Side-chain swaps in an antibody Fv against a bacterial UPF0033 domain-containing protein

The target, a bacterial UPF0033 domain-containing protein: MIKIDCLGYSCPIPVIKLKQKHSLIMEGEEILLVTDHNLAVENIEYYCNLNKFKCSSEEVIDGVWEITISK

The starting Fv, numbered sequentially along each chain: VH: EVQLVQSGAEVKKPGSSVKVSCKASGGSLSLKLSSWVRQAPGQGLEWMGAIILALGIINYAQKFQGRVTITADESTSTAYMELSSLRSEDTAVYYCARTPYKPDQTAYWGQGTLVTVSS VL: NFMLTQPHSVSESPGKTVTISCTRSSGDIGLHYVQWYQQRPGSAPTTVIYEDSKRPSGVPDRFSGSIDSSSNSASLTISGLKTEDEADYYCQSSDVFTPLGIFGGGTKLTVL

In silico complex, binder last:
Amino acid sequence: MIKIDCLGYSCPIPVIKLKQKHSLIMEGEEILLVTDHNLAVENIEYYCNLNKFKCSSEEVIDGVWEITISK
Amino acid sequence: EVQLVQSGAEVKKPGSSVKVSCKASGGSLSLKLSSWVRQAPGQGLEWMGAIILALGIINYAQKFQGRVTITADESTSTAYMELSSLRSEDTAVYYCARTPYKPDQTAYWGQGTLVTVSS
Amino acid sequence: NFMLTQPHSVSESPGKTVTISCTRSSGDIGLHYVQWYQQRPGSAPTTVIYEDSKRPSGVPDRFSGSIDSSSNSASLTISGLKTEDEADYYCQSSDVFTPLGIFGGGTKLTVL
């Protein structure tokens, strides 16, 4: 599992960081992305839907989301 | 249900500009992901650009770079496409479309706006 | 960048089956969803297939979509052809920065 820490980053930076790991996701790696921006959750969902990736999100504390991404 | 309603047909002279509007009706539907596509008479669909508000990005096809400006007003659920320095080959039907971003969504297309560029 | 290549035209008789191909020039076509649009003269495009093979409500089940990884192509298949199916058909794929951005050149379907 690869962790991407996006706390304090605004759009589009979280999606750009996820895209940098695209080939690893295709190889079967699981990504855990952490963000404090709700719009970043929607951007990650768009990226996952477009690429046929599985995507689940959970607000683990107020204003912080963990997003799990896999092929 | 949600509809995309575009502004009416326009006749323009070469060298002028046109601004086409695209309003989502049926509520406060956001145009966070919207594309502009044109079709010249007898031709295929040609992508012009898109506004991707959730990413903070507006992306244009290289062919239109410098002549096209795409904007959106979230408060009115309206997107705009402005094309400047019009030429006769810009005569086309211009479509806006809302891009799906979640599973089981389809694109919504506006009805099209005919822009005719003639002397 | 990649291209989606479609035959310029296809024709077939009523009641028969036609398949329209959409070949991707580079990268695996199966990695992104393919949509198919039907366009009649003077009308906006309408979706007949989305997410590779799904039909929107109101599209008859004689329309089907498929992906063939070995030929790097998508196909639209219309069985039981009717004269009302005569239209232009476009395949389309996208990426994050070009939503609804990549169209095939279109195929004119004639029903004779």

All structures and binding outcomes described here were computed, and none was measured.

Round 1 made the swaps VH L33->A / VL H32->S, and the design was predicted to bind better. VH L33 had rested against target Y46 and VL H32 against target L50, whereas the smaller replacements only grazed target Y46 and K52, respectively. The Fv shifted: VH K32 and VH L55 settled against target Y46, VH L55 gained a backbone hydrogen bond to target K19, and VL V96 left target L50. Trimming may have allowed a better seating, though neither swap could be credited alone. Both were carried forward.

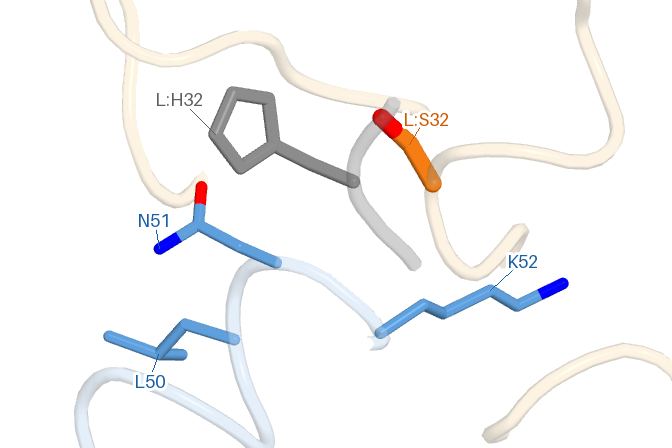
VL H32->S near target L50, N51 and K52, with the old side chain gray, the new one orange and target residues blue. Each close-up shows one of several predicted models, with close polar atoms joined by dashes; only those that persist from model to model count as bonds in the text.

Round 2 tried VL G30->L, and predicted affinity decreased sharply. This CDR-L1 glycine had made a backbone hydrogen bond to target K52. With leucine, the Fv could not be placed reliably, so there were no new contacts to interpret. The loop may have needed a backbone shape or a close approach that glycine allows. Glycine stayed.

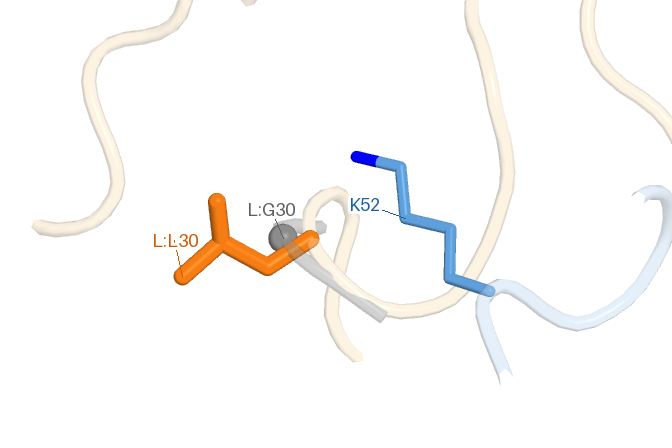
VL G30->L beside target K52.

In round 3, VL L31->H / VL V96->L ranked about the same as the best design so far. VL L31 had only brushed target M26, N51 and K52, and histidine made firmer contact with that methionine. In CDR-L3, valine had leaned on target H22, while leucine only skimmed target H22 and N51. A gain and a loss may have cancelled, and neither swap was kept.

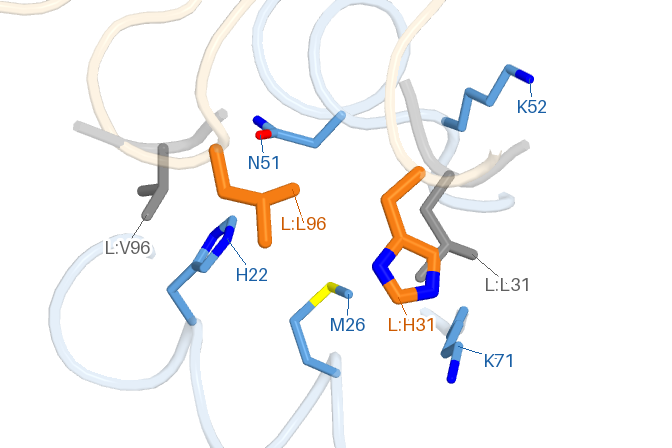
VL L31->H / VL V96->L with target H22, M26, N51, K52 and K71.

Round 4 paired VH P103->T / VL Y33->Q and came out behind in the prediction. Both original residues had lain against target N49, and the tyrosine also against target K52. The variant had no dependable placement. Losing the proline's rigidity in CDR-H3 or the aromatic surface in CDR-L1 could each have contributed, and the pair was dropped.

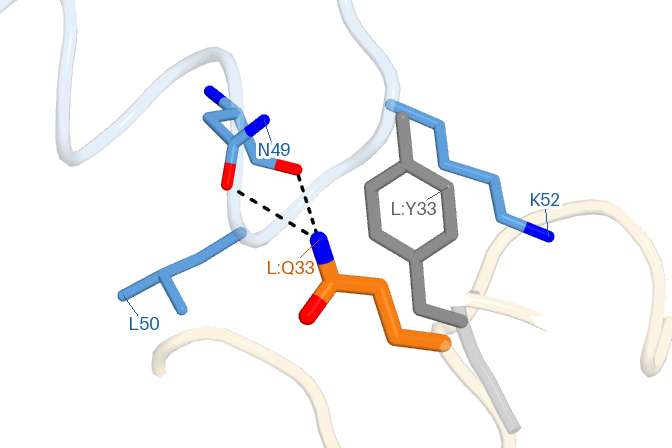
VL Y33->Q near target N49, L50 and K52.

With VH L55->M in round 5, the design was predicted to bind more weakly. This CDR-H2 leucine had nestled among target V15, N43, Y46 and Y47, all in helices. Methionine kept three of those neighbors but lost target N43, along with the backbone hydrogen bond to target K19. A flexible, unbranched chain probably matched the site less well, despite being hydrophobic. Leucine was retained.

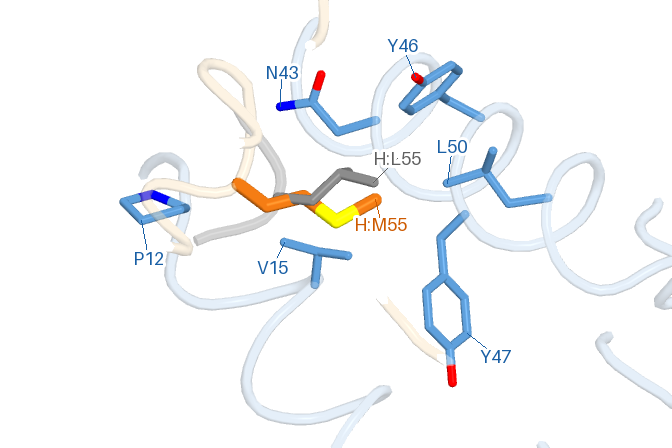
VH L55->M among target P12, V15, N43, Y46, Y47 and L50.

Round 6 introduced VL L31->D, and predicted affinity increased greatly. Where leucine had made only glancing contacts, aspartate sat against target M26 and formed a salt bridge with target K71. Histidine had also reached that methionine in round 3 without a net gain, albeit alongside another swap, so the charge pair was the likelier explanation. This became the best design so far.

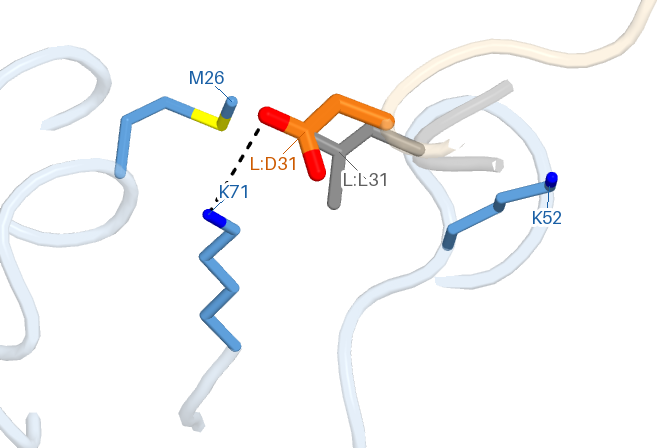
VL L31->D with target M26, K52 and K71.

Round 7 tested VL S32->R, which ranked far worse. Serine had scarcely met target K52, while arginine lay against target N51 and hydrogen-bonded to it. Those added contacts did not explain the loss. A cost of bulk here would fit both this result and round 1, when histidine was removed, but that remained an inference. Serine stayed.

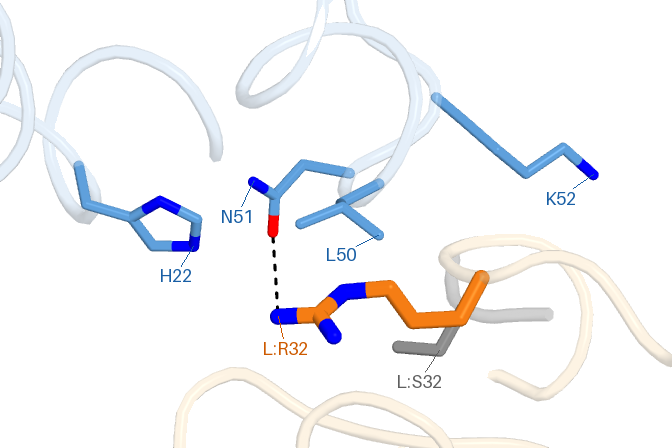
VL S32->R near target H22, L50, N51 and K52.

Round 8 combined VH I52->F / VL Y33->A, and the design was predicted to bind much worse. The isoleucine had been in contact with target Y46 and the tyrosine with target K52; afterward, no trustworthy binding geometry emerged. Phenylalanine may have crowded its site, or alanine may have left the lysine unsupported. As in round 4, the effect of losing VL Y33 was not isolated. Both swaps were discarded.

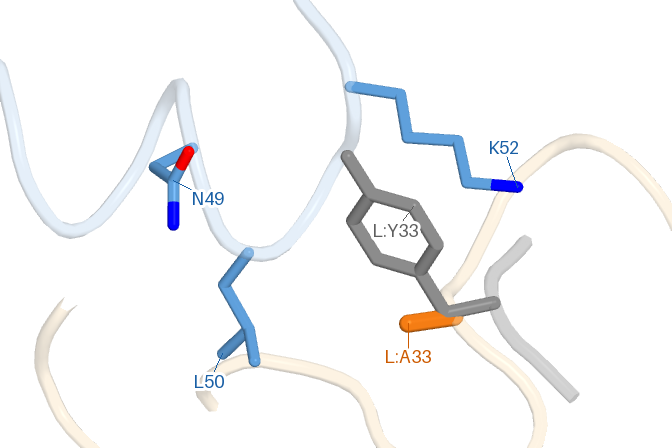
VL Y33->A beside target N49, L50 and K52.

In round 9, VH I57->L left predicted affinity essentially unchanged. Moving the branch point of this CDR-H2 side chain turned a faint contact with target K19 into a fuller one. The position seemed to tolerate either isomer, and isoleucine was kept.

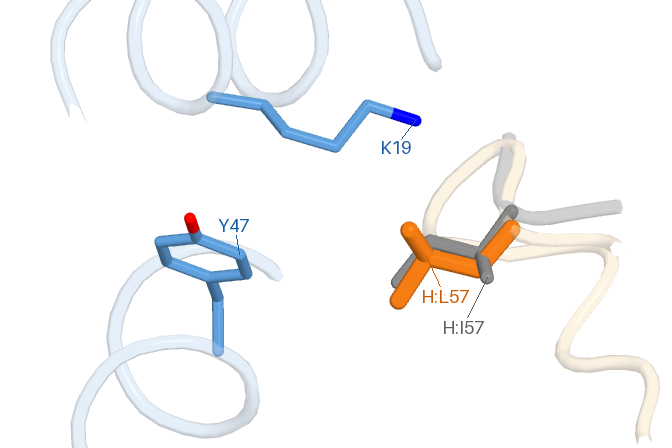
VH I57->L with target K19 and Y47.

Round 10 made the swap VH L55->Y and came out far behind in the prediction. In the best design so far, leucine touched target V15, N43 and Y46. Tyrosine reached target V15, K19, Y46 and Y47 but gave up N43. Its large ring and polar hydroxyl may have been hard to accommodate in this largely hydrophobic site, and it was not adopted.

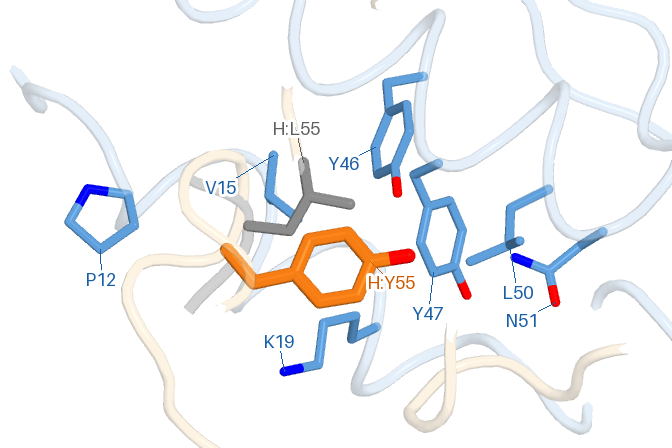
VH L55->Y among target P12, V15, K19, Y46, Y47, L50 and N51.

Round 11 tried VH L55->V, which was predicted to bind much more weakly. Valine held on to target V15 alone, presumably being too short to reach target N43 and Y46. A new contact between VL F97 and target K19 did not make up the difference, so leucine remained.

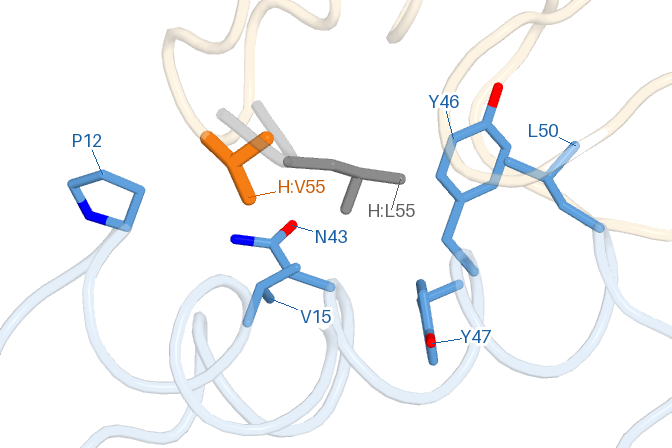
VH L55->V among target P12, V15, N43, Y46, Y47 and L50.

In round 12, VH L55->F ranked worse. The ring met target V15, Y46, Y47 and L50 but, like the other replacements here, lost N43. Nearby, VH K32 gained a hydrogen bond to target N43, and VH A54 moved against target N43 and Y46. Those contacts, or the absence of a hydroxyl, might explain why phenylalanine cost less than tyrosine. The best design so far was unchanged.

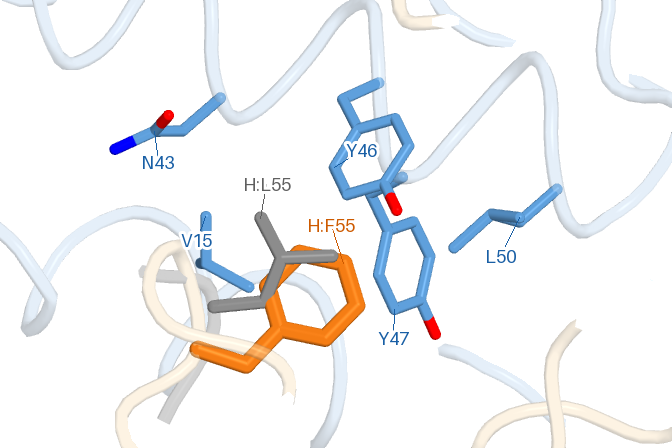
VH L55->F among target V15, N43, Y46, Y47 and L50.

Round 13 tested VH K32->S, and the design was predicted to bind more tightly. The CDR-H1 lysine had lain along target Y46. Serine hardly reached that ring, but neighboring VH L31 now rested on it. Shortening one side chain apparently let a more hydrophobic neighbor take over its contact. The swap was carried forward.

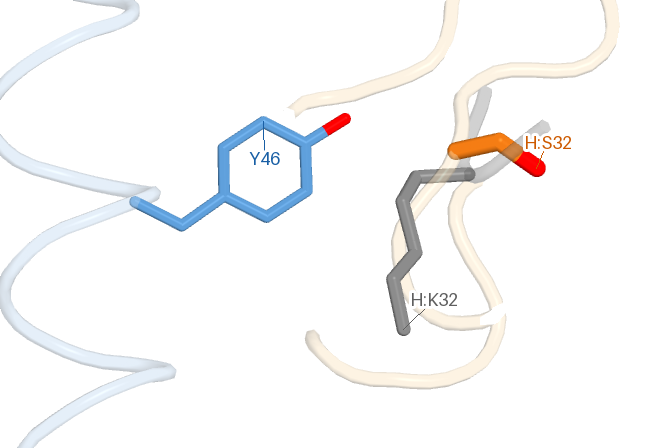
VH K32->S beside target Y46.

With VH S32->N / VL D52->A in round 14, predicted affinity decreased steeply. The serine had made only light contact with target Y46, whereas the CDR-L2 aspartate had formed a salt bridge with target K52. The variant's position on the target was uncertain. Removing the charge pair was the more obvious suspect, although asparagine could have contributed. Neither swap was kept.

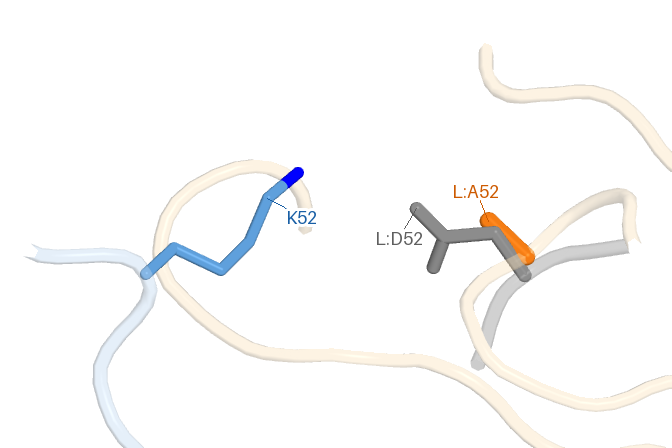
VL D52->A beside target K52.

Round 15 applied VH Y101->E / VH K102->H in CDR-H3, and the design ranked far worse. Tyrosine had covered target Y46 and N49, while glutamate merely grazed Y46. Lysine had formed a salt bridge with target E42, while histidine found no lasting partner. The Fv shifted, losing the hydrogen bond from VH Q105 to target N49 and the backbone hydrogen bond from VL S32 to target K52. Less aromatic surface and a more negative loop near target E42 could both have hurt, and the pair was dropped.

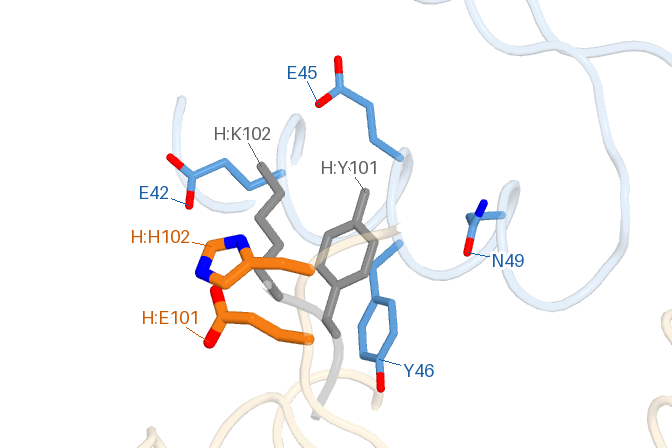
VH Y101->E / VH K102->H with target E42, E45, Y46 and N49.

The best design overall came from round 13. It carried VH K32->S / VH L33->A / VL L31->D / VL H32->S and was predicted to bind far better than the start, with a confidently modelled interface.

Its sequence: VH: EVQLVQSGAEVKKPGSSVKVSCKASGGSLSLSASSWVRQAPGQGLEWMGAIILALGIINYAQKFQGRVTITADESTSTAYMELSSLRSEDTAVYYCARTPYKPDQTAYWGQGTLVTVSS VL: NFMLTQPHSVSESPGKTVTISCTRSSGDIGDSYVQWYQQRPGSAPTTVIYEDSKRPSGVPDRFSGSIDSSSNSASLTISGLKTEDEADYYCQSSDVFTPLGIFGGGTKLTVL

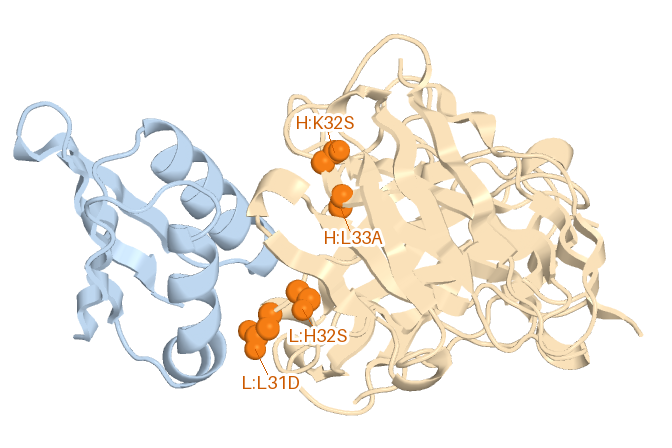
The whole final complex, with the target pale blue, the binder pale orange and side chains that differ from the start as orange spheres.

Taken together, the predictions favored hydrophobic VH contacts around target Y46, supplied by VH L31, I52, L55 and Y101, with VH I57 against target Y47. Polar contacts bordered this patch: VH K102 paired with target E42, VH Q105 hydrogen-bonded to target N49, and VH A54 made a backbone hydrogen bond to target N43. From VL, they favored acidic partners for two target lysines, VL D31 for K71 and VL D52 for K52. Target K52 was also held by the ring of VL Y33 and by backbone hydrogen bonds with VL G30 and S32.

The predictions also preferred small residues at VH 32, VH 33 and VL 32, although the latter two were trimmed only together. They disfavored leucine at VL 30, arginine at VL 32, and every tested replacement for VH L55, whether shorter, unbranched or aromatic. On the evidence of paired swaps alone, they also argued for leaving VH I52, Y101, K102 and P103, and VL Y33 and D52, in place.